# Side-chain edits in a minibinder against an RNA 2',3'-cyclic phosphodiesterase

An arginine on a β-strand, its long side chain ending in a positive charge, marks the binding site on the RNA 2',3'-cyclic phosphodiesterase from Methanoplanus. The binder is a helical miniprotein of 67 residues. All structures and outcomes here come from computation, with no affinity measured.

Target sequence: MTRVFVAIELPQEIKEQFHAVHGRLKESDAKLTFVNPDIAHITLKFIGEVNEEKLSEIITALKKLTCESFEMATGKPELNSRKNPRIIWISCTDKGESEKLFSAVEELLSQAGIPKEKRDFKAHATLARIKKYSPGLKEIIYQNSDGCFCFSPDKFKVSAIYLKKSTLTPQGPVYEDILEVEF

Starting binder: GSPRFDRALEDYPDVFRVLGIDTANYTSLRAMLAAHGKTVDELLDVVFQLDDLELMEFYEVLEEEDQ

Here is the predicted structure of the unmutated complex.
């Protein structure tokens, strides 16, 4: 069994800026687990564990993808929920192209027997997960007197998707690229 | 156990394998962790490797148990 997901990679110049954002978030009393910037990504579809036959069908299906490259922009850090925050992420925005890409990937994978996600797609990259919330965290994220958690540059080109293997370990996740689909 | 806990046992055997937990004969996630000398923080260290939606399923189990 192989645990797999489909993702957009963030470019190195966006990933490197995660360190400064992490540094600002560490100023709160919250207990946070930071995403390793080197593996930061936008998940298009989490598939889960599949056997070798199903994995081969997924690869064949994803190779059929046609898509034009497009631009995305990173937003400011935000909480996944103001009432019950568990995740700190950045929204990634575009002119509708990532929603079309998500829908195309979902359709191809549906033809390989992978159920469609019922929830609306929200393109985002996770910065950190919250082990213990602290009210000071909202002040850092939303009431920052320094003015900005802005990424600069904030824009990047999307010209590929990846099928990735995920291995859970006591030391954190290990990812391997199974397939790259360029467009 | 509860339907949410039972589903977590069925869907996430790799989480519990990494933690070294024998899942047999438990009805509560918190009781199972305690019996194996594991904290919620240790569970979250593994669960935080999952997708954001899967992570939220574990929080729902924990919140349900906190009646």
């Amino acid at each position: 069994m192989t645990r797999v997901f489909v993702a957009i990679e963030l470019p190195q110049e966006i990933k490197e800026q995660f360190h400064a954002v992490h540094g600002r978030l560490k100023e709160s009393d919250a207990k946070l687990t930071f995403v390793n910037p080197d593996i930061a990504h936008i998940t298009l579809k989490f598939i889960g564990e599949v056997n070798e036959e199903k994995l081969s069908e997924i690869i064949t299906a994803l190779k059929k993808l046609t898509c034009e490259s497009f631009e995305m922009a990173t937003g400011k850090p935000e909480l996944n929920s103001r009432k019950n925050p568990r995740i700190i992420w950045i929204s990634c925005t575009d002119k509708g192209e990532s929603e079309k890409l998500f829908s195309a990937v979902e359709e191809l994978l549906s033809q390989a027997g992978i159920p469609k996600e019922k929830r609306d797609f929200k393109a985002h990259a996770t910065l950190a997960r919250i082990k213990k919330y602290s009210p000071g965290l909202k002040e850092i994220i939303y009431q920052n007197s320094d003015g900005c958690f802005c990424f600069s540059p904030d824009k990047f080109k999307v010209s590929a998707i990846y099928l990735k293997k995920s291995t859970l370990t006591p030391q954190g996740p290990v990812y391997e690229d199974i397939l790259e689909v360029e467009f | 156990g509860s339907p949410r806990f039972d589903r977590a046992l069925e869907d996430y055997p790799d989480v519990f394998r990494v933690l070294g937990i024998d899942t047999a004969n438990y009805t509560s996630l918190r009781a199972m962790l305690a019996a194996h000398g594991k904290t919620v923080d240790e569970l979250l260290d593994v669960v935080f490797q999952l997708d954001d939606l899967e992570l939220m399923e574990f929080y729902e189990v924990l919140e349900e148990e906190d009646q």

Each mutant is built on and compared with the reference, the best design up to that point. Edited residues always belong to the binder, and the partners they contact belong to the target.

## Binder position 14 and partners in helices 4 and 5

The first mutant combines Asp14Glu and Glu63Asp. Asp14 forms a salt bridge with target Arg3, touches Leu168 and lies near the negative Glu49, while Glu63 bonds to target Asn84 and Arg86. With these edits, the target is predicted to find the binder a tighter partner. Asp63 keeps both bonds and Glu14 loses the bridge to Arg3, so the contacts do not explain the gain. This mutant becomes the reference.

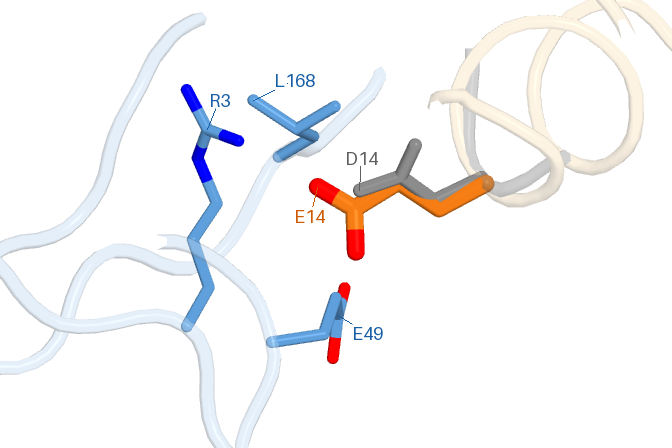
Asp14Glu near target Arg3, Glu49 and Leu168, with the old side chain in gray, the new one in orange and target residues in blue. Only one of the repeated predictions is pictured each time, with dashes for its possible hydrogen bonds; only those that persist from model to model count as bonds in the text.

Glu14Asp is next paired with Phe48Asp. Glu14 touches target Leu168, and Phe48, in helix 4, rests against Thr33, Arg129, Ile130 and Lys131. The expectation is that the pair weakens binding greatly. Asp14 loses Leu168, and Asp48 gains a hydrogen bond to Thr33 but leaves Ile130 and Lys131. A small carboxylate probably covers this surface poorly, although the edits are not separated.

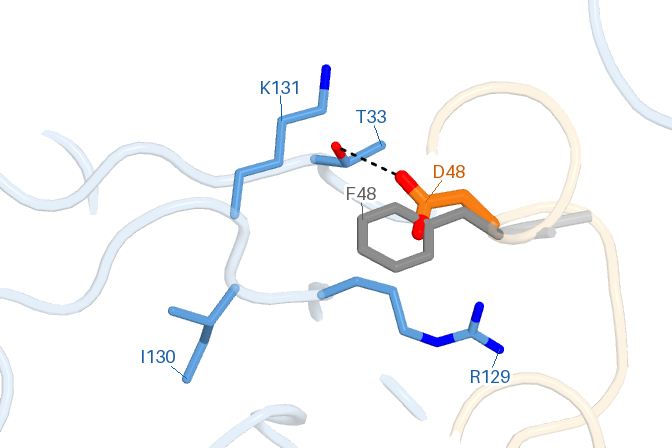
Phe48Asp beside target Thr33, Arg129, Ile130 and Lys131.

Glu14Arg and Gln49Arg replace two neighbors of target Leu168. Binder Gln49 also lies against Gly172 and Pro173 and hydrogen-bonds to the Thr169 backbone. For this mutant, predicted affinity declines sharply. The complex cannot be modelled reliably, so no new contacts can be assigned. Added positive charge may be unwelcome at an arginine-rich site.

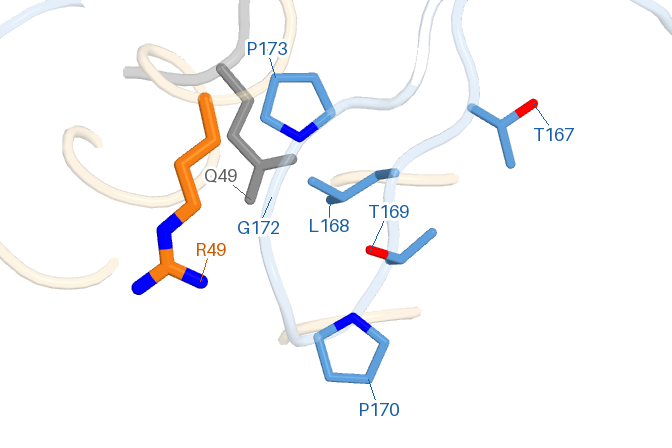
Gln49Arg by target Leu168, Thr169, Gly172 and Pro173.

Glu14Asn comes with Leu50Gln. Both original residues touch target Leu168, and Leu50 makes a backbone hydrogen bond to Arg129. Modelled binding deteriorates severely. Asn14 now touches Arg3, and Gln50 stays against Leu168 without the backbone bond, while binder Phe48 loses target Ile130. Removing an acid near Arg3 and making a nonpolar contact polar could each contribute.

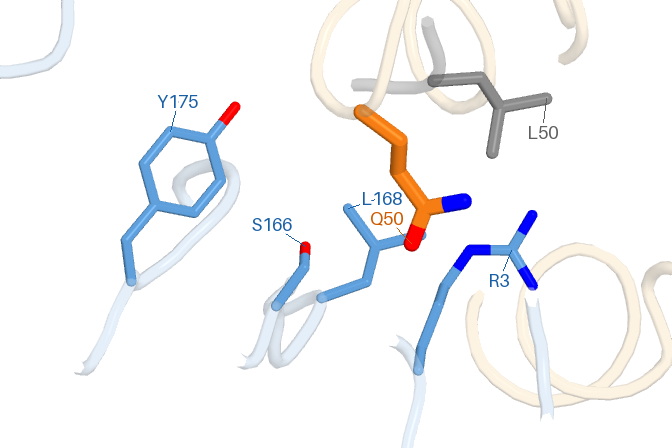
Leu50Gln among target Arg3, Ser166, Leu168 and Tyr175.

## Helix 4 and the start of helix 5

Val15Ala and Leu44Ile alter a residue that grazes target Leu168 and one that leans on Lys131. With both in place, the target is expected to find the binder a far looser partner. The binder settles in a different position, with Ala15 out of steady contact, Ile44 against Arg129 and the backbone bond from binder Phe48 to Arg129 gone. New salt bridges to target Glu49 and Arg129 do not compensate. A smaller side chain at 15 or β-branching at 44 may disturb how the helices sit.

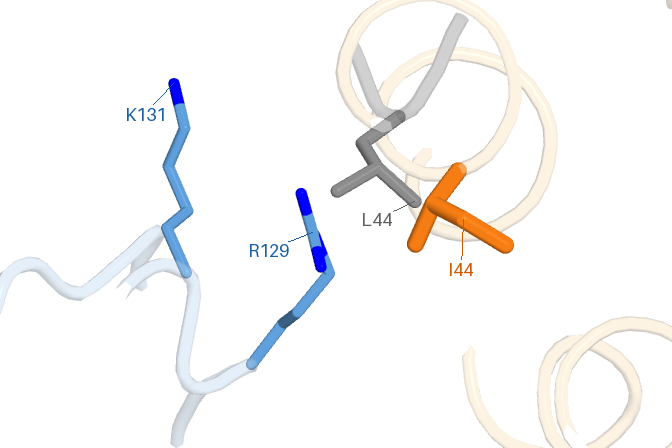
Leu44Ile near target Arg129 and Lys131.

Phe48Gln is combined with Asp52Tyr. Phe48 covers target Thr33 and Arg129 through Lys131, while Asp52 hydrogen-bonds to His124 and Thr126 and pairs with Arg129. The prediction is that these edits weaken binding greatly. Gln48 bonds to Arg129 and the Thr33 backbone but covers fewer residues. Tyr52 lies against Ile87, Trp89 and His124 with none of the aspartate's polar bonds. Each new side chain may have the wrong chemistry for its patch.

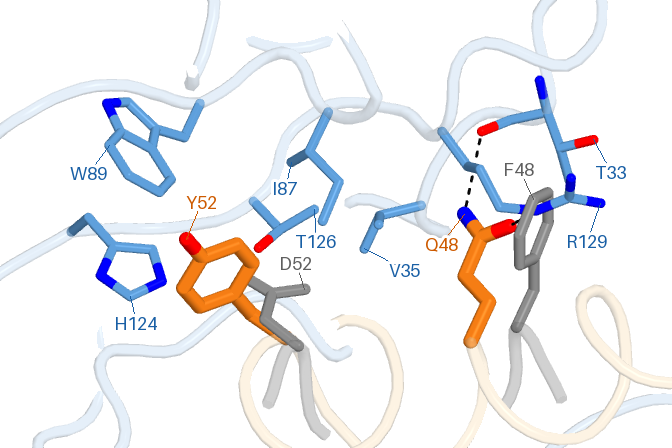
Asp52Tyr and Phe48Gln with target Thr33, Trp89, His124, Thr126 and Arg129.

## The surface around target Phe46

Leu53Ser and Glu54Val are adjacent edits in helix 5. Leu53 touches target Arg119, and Glu54 lies against Phe46 while forming a salt bridge with Arg3. For this mutant, predicted affinity improves. Ser53 only brushes Phe46 and Arg119, and Val54 keeps the Phe46 contact without the bridge. Binder Leu50 now reaches target Arg3, and binder Arg17 pairs with target Glu49. Valine may suit the aromatic ring better than a charged group does, but neither edit is tested alone. Both carry forward into the new reference.

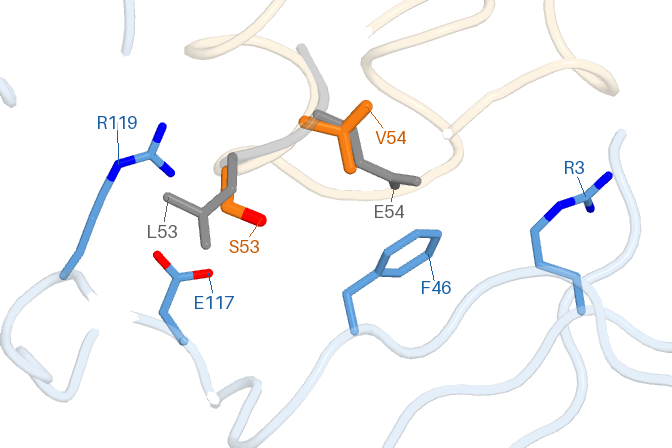
Glu54Val and Leu53Ser near target Arg3, Phe46 and Arg119.

Val18Glu accompanies Asp51Gly. Val18 touches target Leu168, and Asp51, in the loop before helix 5, hydrogen-bonds to Thr43 and touches Phe46. Computed binding remains comparable. Glu18 still reaches Leu168, whereas Gly51 has no lasting contact. The Thr43 bond appears dispensable, unless other changes offset its loss. The reference is retained.

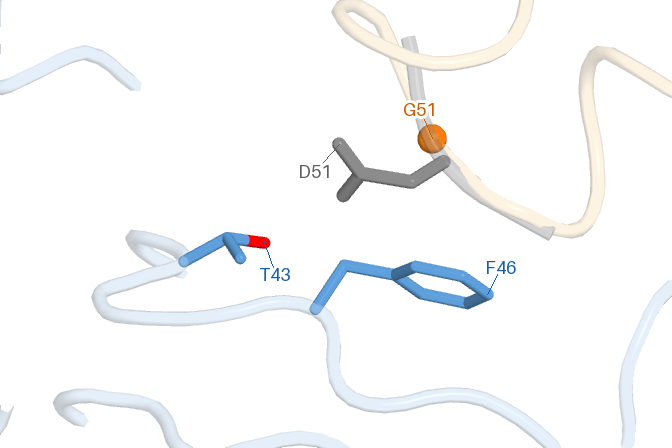
Asp51Gly beside target Thr43 and Phe46.

## The faces toward target Arg3, Ile87 and Arg129

Glu14Gln is paired with Tyr59Lys. Glu14 lies against target Glu49, and Tyr59 rests on Arg86 and hydrogen-bonds to Arg129. With these edits, the target is predicted to find the binder a much looser partner. Gln14 keeps its contact, but Lys59 loses the hydrogen bond and puts a positive charge beside Arg86. Binder Gln49 also loses its bond to target Thr169. Repulsion at Arg86 is a plausible contributor.

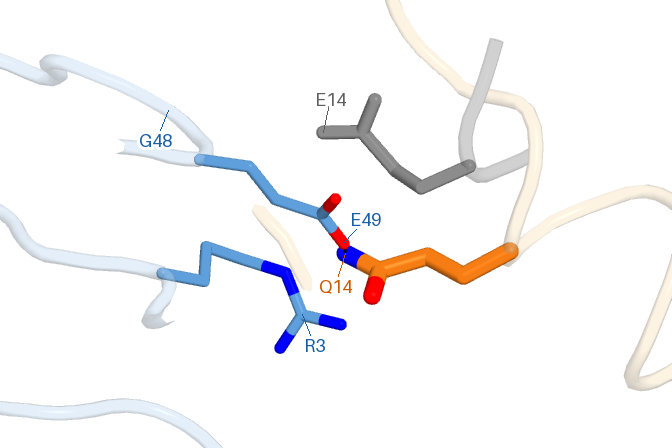
Glu14Gln near target Arg3, Gly48 and Glu49.

Asp45Asn and Leu55Tyr change a salt-bridge partner of target Arg129 and a residue lying against Ile87 and Arg129. The expectation is that they weaken binding greatly. Asn45 trades the bridge for a hydrogen bond to Lys131, while Tyr55 adds contact with Arg86 and a bond to the Ile130 backbone. The lost charge or the bulkier ring may cost more than these additions return.

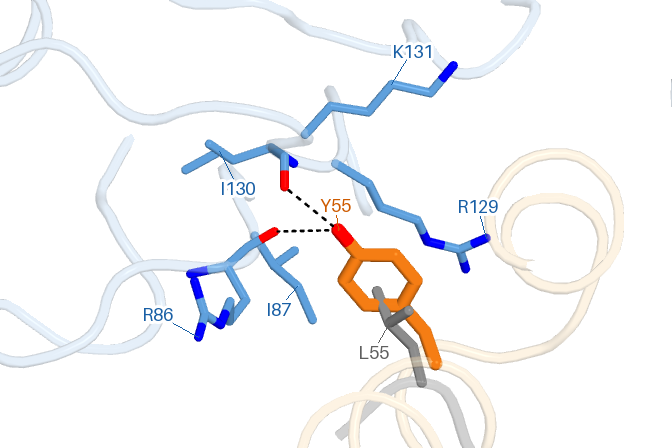
Leu55Tyr among target Arg86, Ile87, Arg129 and Ile130.

Glu14Asp is tested with Leu55Ile. Glu14 touches target Glu49, and Leu55 spans Ile87 and Arg129. For this mutant, predicted affinity holds steady. Asp14 gains a salt bridge with Arg3 and contact with Leu168, while Ile55 keeps only Arg129. The changes may cancel, or both may be minor because they preserve the side-chain chemistry. Neither is carried forward.

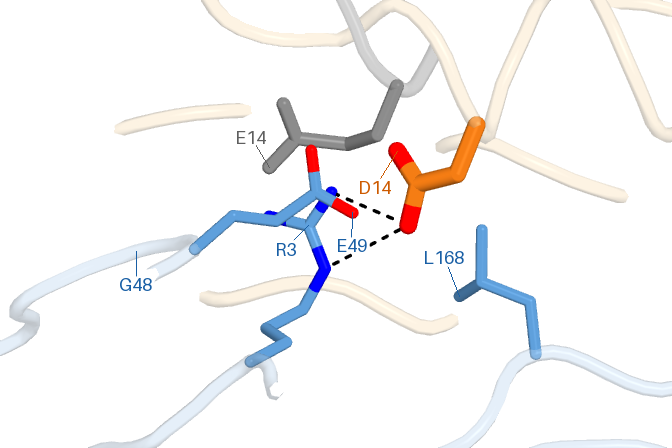
Glu14Asp with target Arg3, Glu49 and Leu168.

Phe48Gly comes with Leu50Glu. In the current reference, Phe48 sits among target Thr33, Val35, Thr126, Ala128 and Arg129, and Leu50 lies against Arg3 and Phe46. Modelled binding deteriorates severely. Both new residues make backbone bonds to Arg129, and Glu50 pairs with Arg3, but the close packing at both positions disappears. The polar bonds probably cannot replace that buried surface.

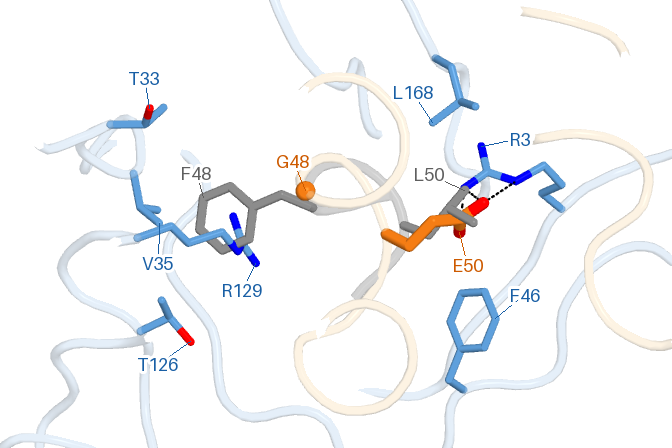
Leu50Glu and Phe48Gly with target Arg3, Thr33, Val35, Phe46 and Arg129.

Ala8Leu and Leu55Met change a helix 1 residue with no lasting target contact and the residue against target Ile87 and Arg129. With both edits, the target is expected to find the binder a tighter partner. Leu8 stays clear of the target, Met55 keeps the same neighbors, and binder Asp41 gains a backbone hydrogen bond to target Arg129. Flexible methionine may fit better, or leucine may steady the binder's fold, but the contacts do not decide between them. This mutant becomes the reference.

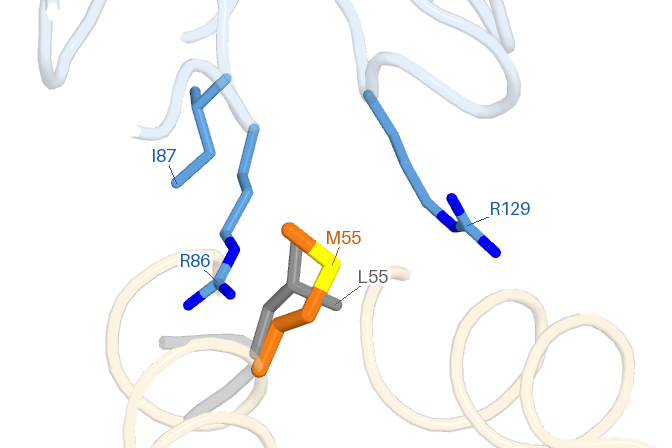
Leu55Met beside target Arg86, Ile87 and Arg129.

## Helix 4 along the target's Arg129 strand

Asp45Leu is combined with Phe48Ser. Asp45 forms salt bridges with target Arg129 and Lys131, and Phe48 fills the patch beside Val35 and Ala128. The prediction is that the pair weakens binding greatly. Leu45 makes no steady contact, Ser48 reaches only Arg129, and binder Asp41 loses its bonds to Arg129 and Lys131. Although binder Asp52 regains a bridge to Arg129, the loss of both charge pairing and packing likely loosens helix 4.

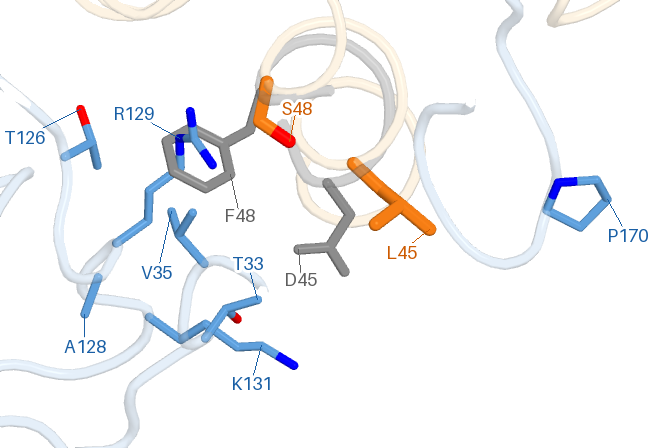
Phe48Ser and Asp45Leu near target Thr33, Val35, Arg129 and Lys131.

Phe48Met and Leu50Phe keep both positions nonpolar. Phe48 occupies the patch that includes target Thr126, and Leu50 touches Arg3, Phe46 and Leu168. For this mutant, predicted affinity declines sharply. Met48 loses Thr126 but keeps its other neighbors, Phe50 has the same partners as leucine, and binder Asp41 loses its bridge to target Lys131. These modest changes hardly explain so large a drop, though they hint that shape matters as well as hydrophobicity.

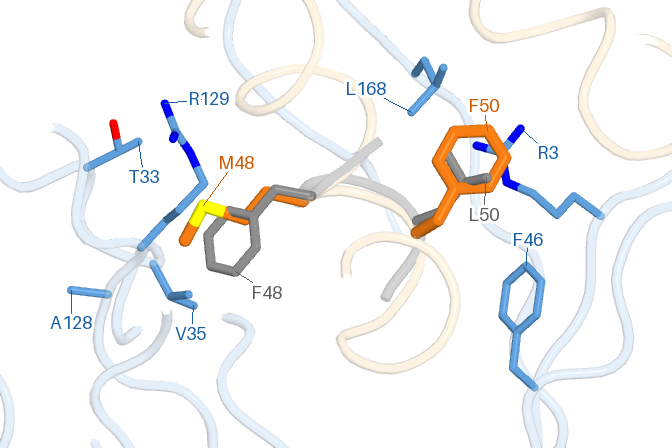
Phe48Met and Leu50Phe with target Arg3, Val35, Phe46, Arg129 and Leu168.

Asp45Trp is paired with Gln49Val. Asp45 bridges target Arg129 and Lys131, and Gln49 lies along Leu168, Gly172 and Pro173, bonded to the Thr169 backbone. Computed binding deteriorates severely. The binder moves on the target, leaving Trp45 against Glu117 and Val49 faintly in touch with Arg119, and binder Asp41 loses its salt bridges. Neither new side chain can reproduce the old polar bonds, which may help fix the binder's orientation.

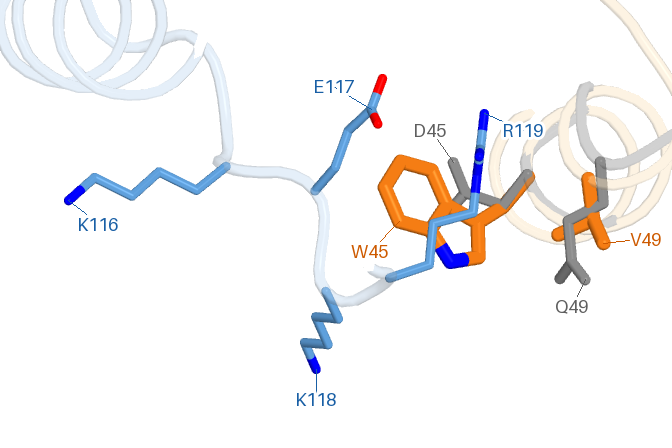
Gln49Val and Asp45Trp near target Lys116, Glu117, Lys118 and Arg119, with the old binder superimposed on the new pose.

Phe48His comes with Glu57Ile. Phe48 contacts target Thr33, Val35, Thr126, Ala128 and Arg129, whereas Glu57 only grazes Arg119. With these edits, the target is predicted to find the binder a far looser partner. His48 retains only Arg129, Ile57 remains marginal, and binder Asp45 loses its bridge to target Lys131. The smaller, more polar ring probably fills the patch poorly, though a cost from Glu57Ile cannot be excluded.

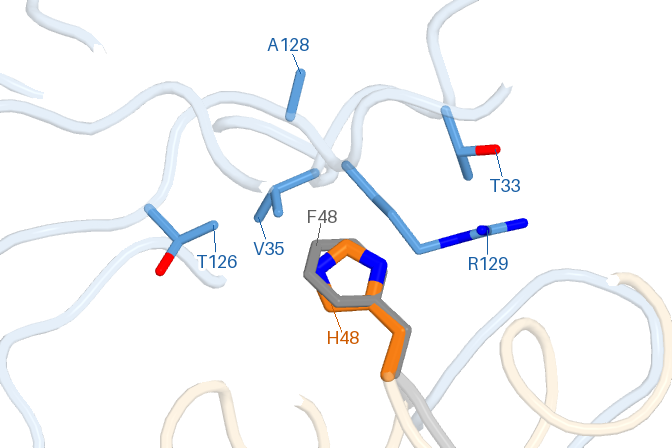
Phe48His among target Thr33, Val35, Thr126, Ala128 and Arg129.

## The whole interface

The best design carries Ala8Leu, Asp14Glu, Leu53Ser, Glu54Val, Leu55Met and Glu63Asp. It is predicted to bind far better than the starting design, and its interface is modelled with confidence.

Final binder: GSPRFDRLLEDYPEVFRVLGIDTANYTSLRAMLAAHGKTVDELLDVVFQLDDSVMMEFYEVLDEEDQ

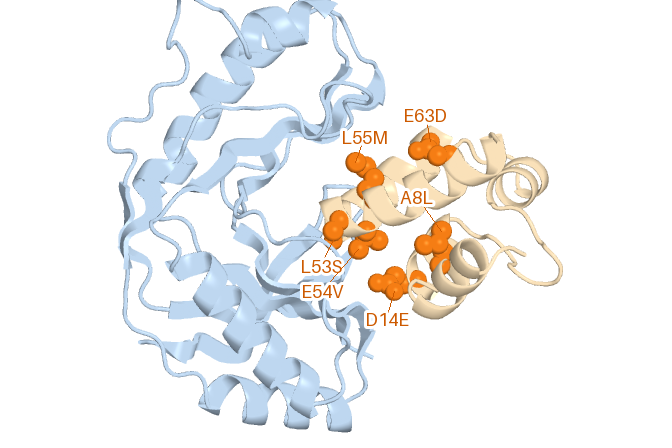
The final complex, with the target in pale blue, the binder in pale orange and side chains that differ from the start as orange spheres.

Because every mutant carries paired edits, preferences at single positions are inferences. The predictions favor a binder that surrounds target Arg129 with both acids and nonpolar side chains. Binder Asp41 and Asp45 pair with Arg129 and Lys131, while Phe48 fills the adjoining patch of Thr33, Val35, Thr126 and Ala128. Every mutant replacing Phe48 or Asp45 fares far worse.

Around this center, the predictions favor binder Gln49 for the target's Thr169 loop, Leu50 against Arg3, Phe46 and Leu168, and Asp52 for hydrogen bonds to His124 and Thr126. Binder position 55 suits a nonpolar, nonaromatic side chain near target Ile87 and Arg129, with methionine in the best design. Val54 meets target Phe46, Tyr59 and Asp63 meet Arg86, and either acid serves at position 14 near Arg3. Binder positions 18 and 51 appear more tolerant.

The predictions argue against adding positive charge near the target's arginines, neutralizing binder positions 45 and 52, and trading close-fitting nonpolar side chains at 48 and 50 for extra polar bonds.